Target, a bacterial Rieske (2Fe-2S) protein: MVSQWIEVADINDFNQSNKKVVRINNDLEVLIIKVKDSFFAVENRCSHDEKPLDSGKIVDEKVIECNYHGARFDITTGKALKMPAVAPINIFKTKVENQKIYILLD

Starting design, a 91-residue minibinder: QDILKKYSAKEILEMYEKENGDNPAKELLKKLKSGEISEKVYDKQLRAFLRSYGEKLARKAVGPENVEKQRKIAKRIKNALWRYVKKKENQ

Predicted starting complex, target first:
Amino acid sequence: MVSQWIEVADINDFNQSNKKVVRINNDLEVLIIKVKDSFFAVENRCSHDEKPLDSGKIVDEKVIECNYHGARFDITTGKALKMPAVAPINIFKTKVENQKIYILLD
Amino acid sequence: QDILKKYSAKEILEMYEKENGDNPAKELLKKLKSGEISEKVYDKQLRAFLRSYGEKLARKAVGPENVEKQRKIAKRIKNALWRYVKKKENQ
Repeated sequence: MVSQWIEVADINDFNQSNKKVVRINNDLEVLIIKVKDSFFAVENRCSHDEKPLDSGKIVDEKVIECNYHGARFDITTGKALKMPAVAPINIFKTKVENQKIYILLD
Repeated sequence: QDILKKYSAKEILEMYEKENGDNPAKELLKKLKSGEISEKVYDKQLRAFLRSYGEKLARKAVGPENVEKQRKIAKRIKNALWRYVKKKENQ
């Protein structure tokens, strides 16, 4: 019933930045990350301390490092890669159609 | 639509493991028992994981557009999973 693709960004939103925060509703904020020609989507909430991830760095083209305590997550799987984080973060599938970026809310 | 009417908390966590290849609640407990993390760190990350999983399951059950119903279901799922995991810690 309920999985759906929603439009969250334009590819041109990333001409000057490799990250964009999108608030889906009061309970869900998603961080869109551009790496080369690909886009990834993760929940903007660190599993370690629930702080936002958007101030973090993209490391090795696959990892977001939390600015607060250095927790690291694989942006393709959501898995925690480095203490202090152990639990994963939610990820969302992405697609690009007609220069628009969509995420799958599932 | 309420997954808790069909499945126990144990079964719900087993579904996560089947879909993802791991069980973060088990990994957190293992690290707590080995001394790698404190009880405070364990509780915080367990709560964060169960909150996130409950929210994902609620989105599947209701859809992202009905935020009030989604929130209610997500909270019920999180609380049920929390009680189960905490009970298992004492066994």

The site is mostly loops. The target presents a largely nonpolar stretch from Met83 to Pro88, a polar patch around Glu43, Arg45, His48 and Glu50, and a flank with Asn25, Asp27, Leu28, Phe92 and Leu105. The binder lays helix 4 across the middle, with helices 3 and 5 at either end. All structures and binding outcomes here come from computation, and none has been measured.

Adding Q45E + S52R + R71E to the starting binder should make binding much weaker. No reliable pose emerges, so we only have the old contacts to go on. Binder Gln45 sits against target His48 and hydrogen-bonds to the backbone of Pro84, Val86 and Ala87. Binder Ser52 hydrogen-bonds to target Arg45, and binder Arg71 pairs with target Asp27. The replacements at 52 and 71 would both face like charges, a plausible problem, though this mutant can't separate the causes.

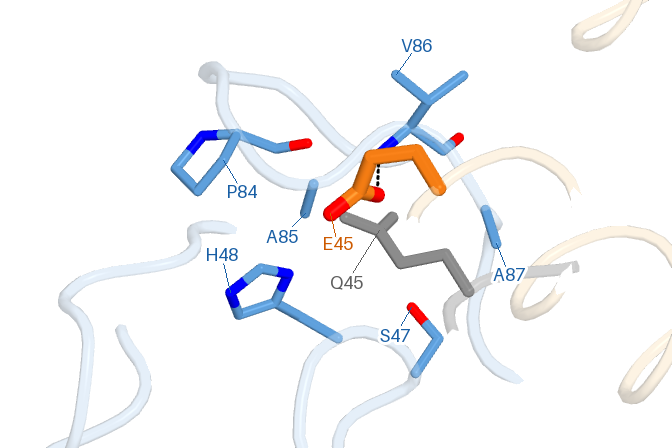
Q45E near target His48 and Pro84 to Ala87, with the old side chain in gray, the new one in orange and target residues in blue. The close-ups each come from a single predicted structure, whose polar contacts are dashed; the text goes by what most predictions agree on, which may be fewer bonds.

With K56W, the complex seems far more loosely bound, and its pose is uncertain. Binder Lys56, on helix 4, only grazes target Asn90 and Asp106, so there is little direct contact to lose. A rigid indole may fit this polar spot poorly, or the positive charge may help from a distance.

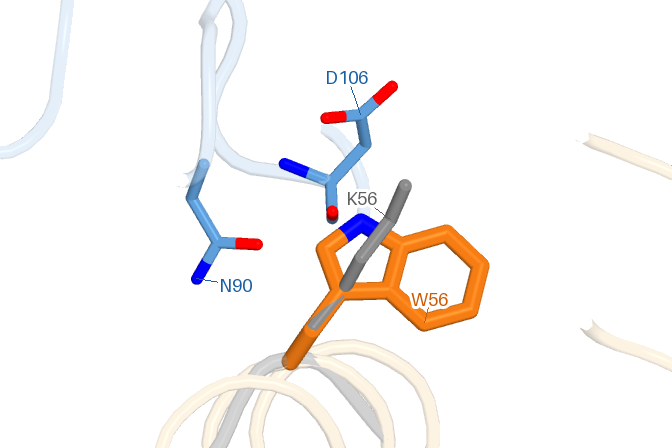
K56W, laid onto the earlier design's pose, beside target Asn90 and Asp106.

The sequence containing Q45E alone is predicted to bind more tightly, and becomes the current lead. Binder Glu45 hydrogen-bonds to target His48, where glutamine only packed. It keeps the backbone bonds to Val86 and Ala87 and drops the one to Pro84. Carboxylates are strong acceptors, which probably suits a histidine and a loop offering backbone NH groups. Binder Asn20, Lys44 and Pro64 also gain hydrogen bonds. The first mutant's loss therefore seems to trace to one or both of its other replacements.

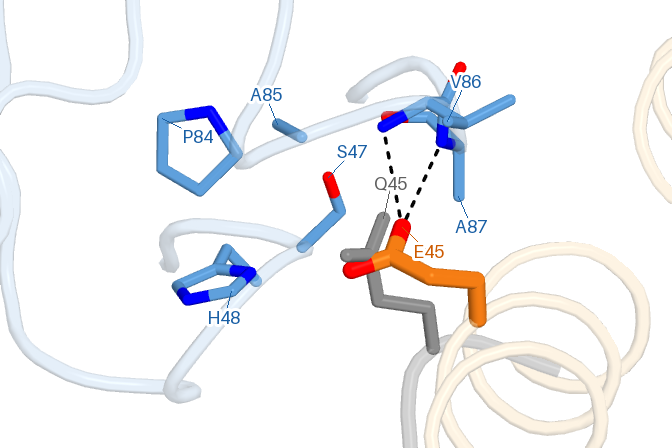
Q45E with target Ser47, His48 and Pro84 to Ala87.

Adding F49W should weaken binding considerably. Binder Phe49, on helix 4, rests on target Pro88, and tryptophan reaches Ala87 as well. However, binder Lys44 and Pro64 lose their new hydrogen bonds, and binder Arg59 leaves target Phe92. My reading is that the larger ring shifts how the binder sits, costing more than the extra packing returns.

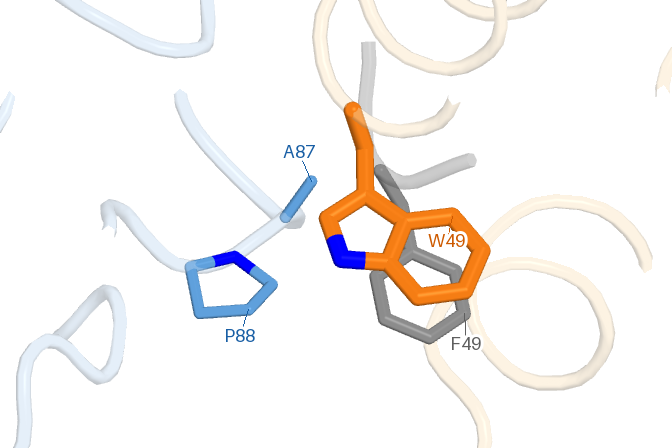
F49W against target Ala87 and Pro88.

With E36S + E45Q + F49A, the modelled complex looks much looser and has no dependable pose. Binder Glu36, in a loop, hardly reaches target Met83. The other replacements undo the helpful glutamate and remove the ring covering target Pro88. Those are the likelier causes, but their shares are unknown.

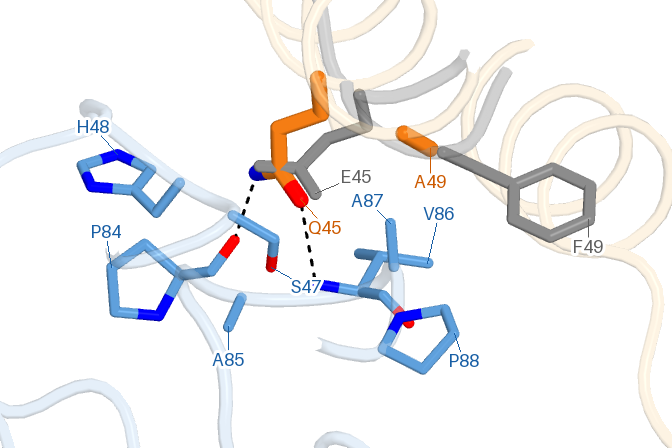
E45Q and F49A near target His48 and Pro84 to Pro88.

The sequence containing R71A is expected to bind far more loosely. Binder Arg71, on helix 5, forms a salt bridge with target Asp27, which the short, neutral alanine scarcely reaches. No other contact changes appreciably, so this is good evidence that the charge pair matters.

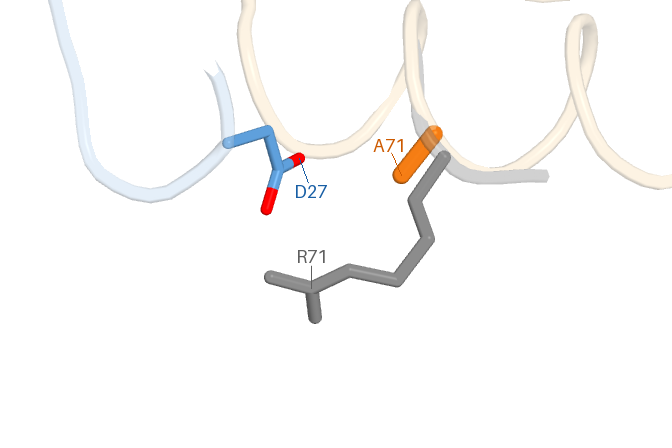
R71A opposite target Asp27.

Adding R59K should make binding much weaker, despite preserving the charge. Binder Arg59, on helix 4, packs against target Phe92, and the lysine mutant has no well-defined pose. Arginine's flat guanidinium can lie against a ring and hydrogen-bond in several directions, which lysine may be unable to match here.

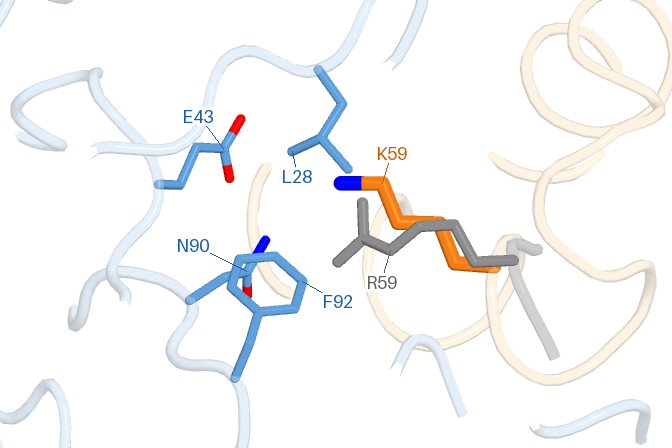
R59K among target Leu28, Glu43, Asn90 and Phe92.

With R51L + E55D + A61Y, predicted binding is far looser, and the binder can't be placed reliably. On helix 4, binder Arg51 pairs with target Glu50, and binder Glu55 with target Arg45. Leucine cannot make the first bridge, and aspartate may be too short for the second. Tyrosine also adds bulk where binder Ala61 just brushes target Met1. Any of these could contribute.

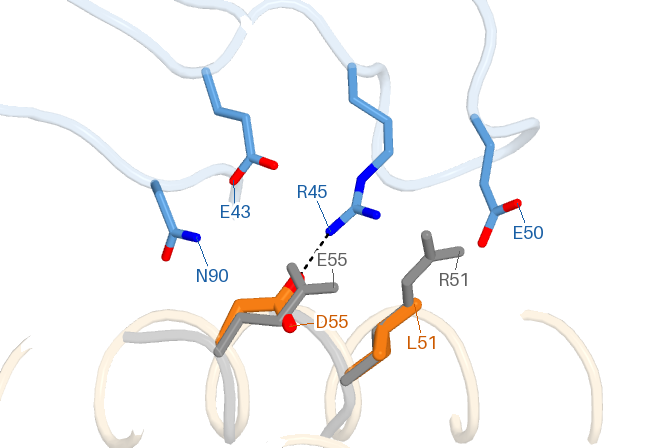
E55D and R51L near target Glu43, Arg45, Glu50 and Asn90.

The sequence containing R51K + K56R + R71K is computed to bind much more loosely, again without a trustworthy pose. Every charge is conserved, but reach and geometry change at the bridges to target Glu50 and Asp27, and beside target Asn90 and Asp106. Swapping lysine and arginine isn't automatically harmless, though we can't tell which swap hurts.

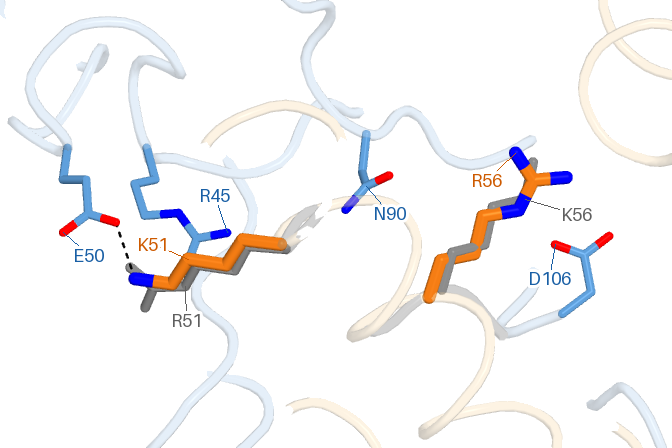
R51K and K56R near target Arg45, Glu50, Asn90 and Asp106.

Adding K60R should make binding tighter, and this becomes the current lead. Binder Arg60, late in helix 4, packs on target Asp106 as lysine did, and its backbone now hydrogen-bonds to that of target Val2. Binder Gln70 also gains a bond to target Asn25. Neither new bond uses the arginine side chain, so the benefit may come from a small adjustment of the pose.

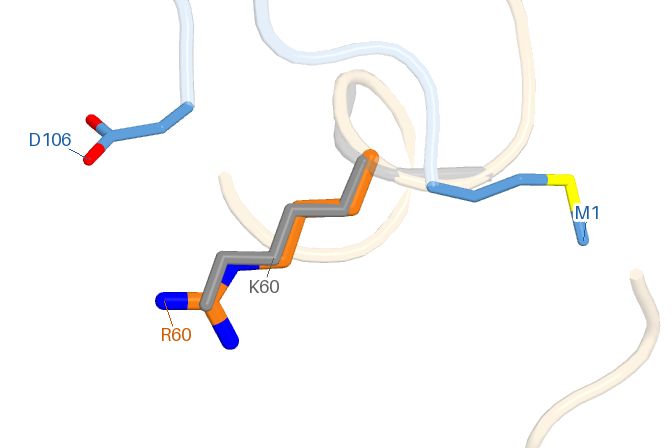
K60R beside target Met1 and Asp106.

With K31Y + S52E + P64Y, the complex seems more tightly bound in the model, and all three replacements carry forward. In the binder loop before helix 5, Pro64 packed on target Leu105. Tyr64 covers Met1, Leu28 and Phe92 too, keeps the backbone bond to Asn25 and adds one to the backbone of Asp106. Tyrosine plausibly suits a hydrophobic patch with a polar rim.

On helix 4, binder Glu52 turns serine's hydrogen bond with target Arg45 into a salt bridge, despite the nearby target Glu43. On helix 3, binder Tyr31 lies on target Met83, whereas lysine lay on Val86. Binder Glu45 loses its bonds to the backbone of target Val86 and Ala87, so there are trade-offs, and the gain belongs to the set.

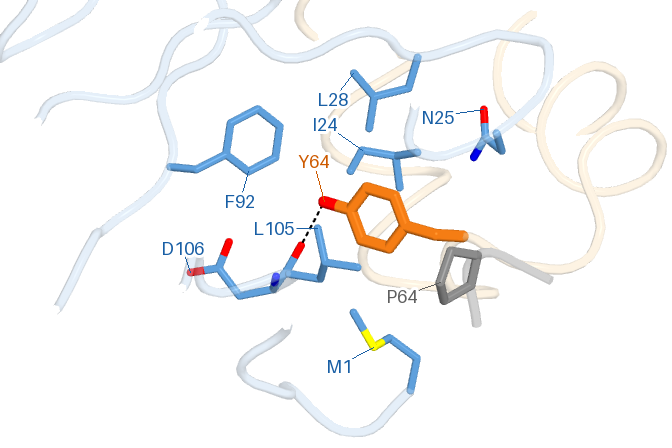
P64Y among target Met1, Asn25, Leu28, Phe92, Leu105 and Asp106.

The sequence containing K30E is predicted to bind about as tightly as the current lead, and is not kept. Neither side chain at this helix 3 position makes lasting contact with the target, which probably explains why reversing the charge matters so little.

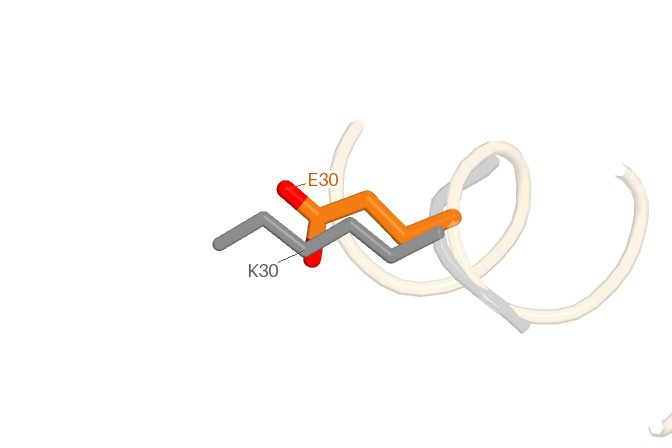
K30E, with no target residue close enough to draw.

Adding A48R + Y64W + V67Y should make binding far weaker, and no convincing pose is found. All three increase size. Binder Ala48, on helix 4, sits just off target Ser47 and Ala87, Tyr64 already covers its hydrophobic patch, and Val67, on helix 5, packs on target Asn25 and Asp27. Crowding is a reasonable guess, but I can't assign it to one position.

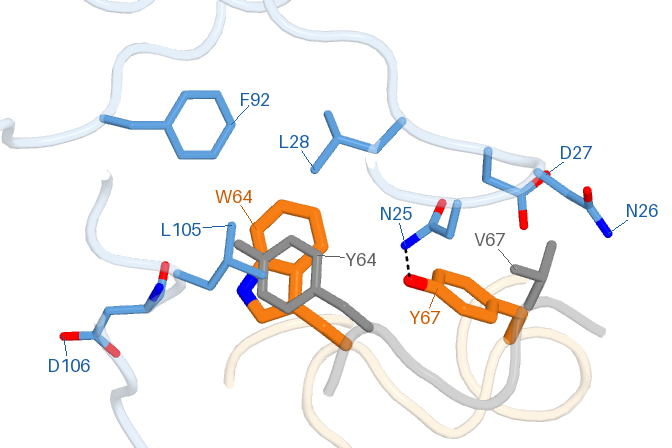
Y64W and V67Y near target Asn25 to Leu28, Phe92, Leu105 and Asp106.

With R60K, the modelled complex seems about as tightly bound, so Arg60 stays. In this background, either residue only skims target Met1 and Asp106. Arginine's earlier advantage apparently depends on the surrounding sequence.

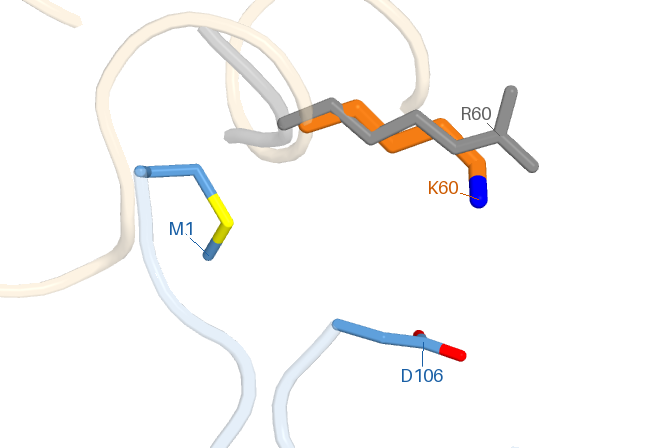
R60K beside target Met1 and Asp106.

The sequence containing L28T + R71K + N79L is expected to bind more tightly, and becomes the current lead. Binder Lys71 keeps the salt bridge to target Asp27 and also packs against it, so lysine is workable here. Binder Thr28, on helix 3, touches target Val86 as leucine did. Binder Glu27 and Tyr31 now join it there, and binder Glu36 reaches target Met83, perhaps because the smaller threonine lets the helix settle closer. Position 79, on helix 5, has no steady target contact before or after. No replacement can be credited individually.

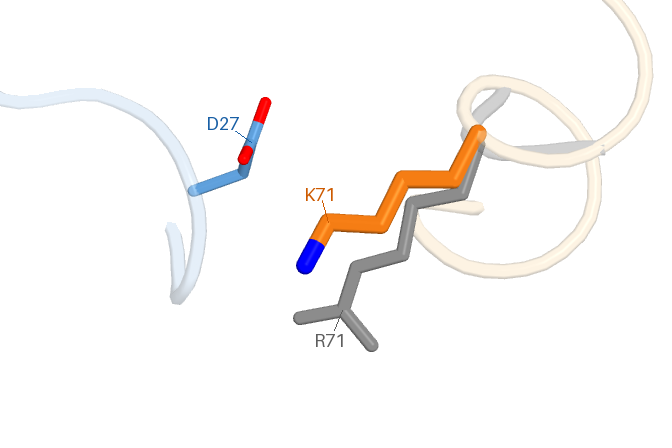
R71K opposite target Asp27.

Adding T28S + A48M + K56T should make binding weaker. Binder Ser28 still touches target Val86, Met48 gains packing on target Ser47 and Glu50, and Thr56 hydrogen-bonds to target Asn90. Yet binder Glu45 loses its bond to the target Val86 backbone, which the current lead had regained, and binder Arg51 loses one to the target Ser47 backbone. The new contacts may come at the expense of better ones.

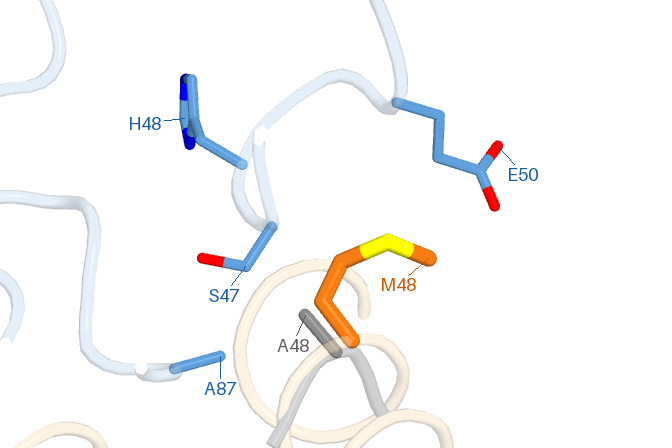
A48M near target Ser47, His48, Glu50 and Ala87.

With A48L + R51E + E52R, the predicted complex seems more loosely bound. Binder Leu48 packs on target His48 and Glu50, but both charge reversals trade a salt bridge for a like-charge pairing: binder Glu51 faces target Glu50, and binder Arg52 faces target Arg45. Binder Val41 also leaves target Pro84. Electrostatics is the most natural explanation, although the leucine could share the blame.

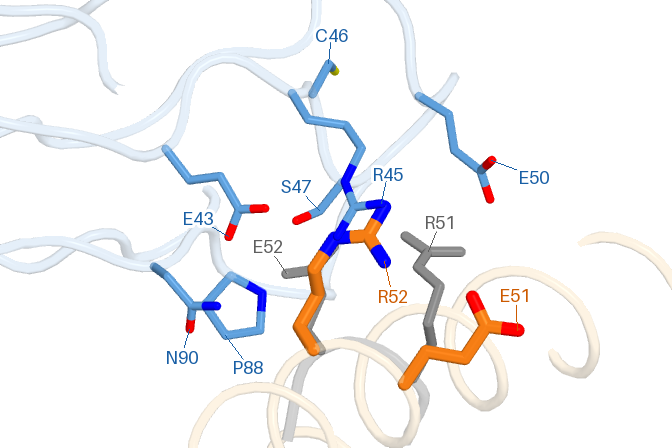
E52R and R51E near target Glu43, Arg45, Ser47 and Glu50.

The best design overall carries L28T + K31Y + Q45E + S52E + K60R + P64Y + R71K + N79L. It is predicted to bind far better than the start, with a confidently modelled interface.

Final sequence: QDILKKYSAKEILEMYEKENGDNPAKETLKYLKSGEISEKVYDKELRAFLREYGEKLARRAVGYENVEKQKKIAKRIKLALWRYVKKKENQ

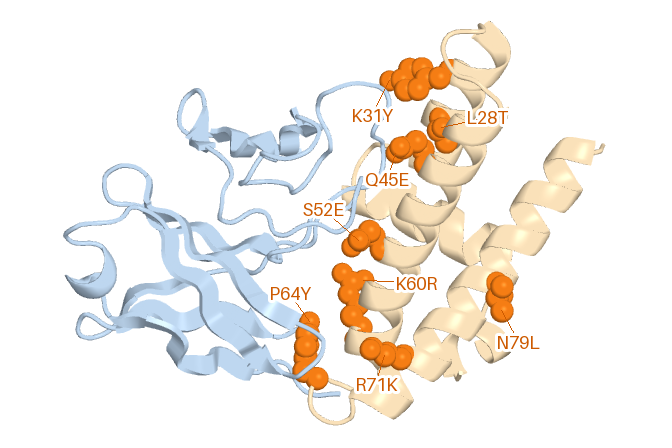
The final complex, with the target in pale blue, the binder in pale orange and side chains that differ from the start as orange spheres.

For this target, the predictions favor a binder whose helix 4 matches the polar patch: Glu45 at target His48, Arg51 at target Glu50, and Glu52 and Glu55 at target Arg45. They favor arginine specifically at binder position 59, which ends up bridging to target Asp27 and Glu43, and a positive side chain, arginine or lysine, at 71 for Asp27.

The favored packing puts binder Phe49 on target Ala87 and Pro88, Tyr64 on the target's Leu28, Phe92 and Leu105 patch, and Thr28 and Tyr31 along target Val86 and Met83. The tyrosines and threonine have support only as parts of combinations. Binder positions 30 and 60 look tolerant of the swaps tried in the later designs.

The predictions argue against tryptophan at 49 or 56, lysine at 59 and losing the charge at 71. Less directly, they also discourage facing target Arg45 or Glu50 with a like charge, and enlarging binder Ala48, since every mutant that did so fared worse.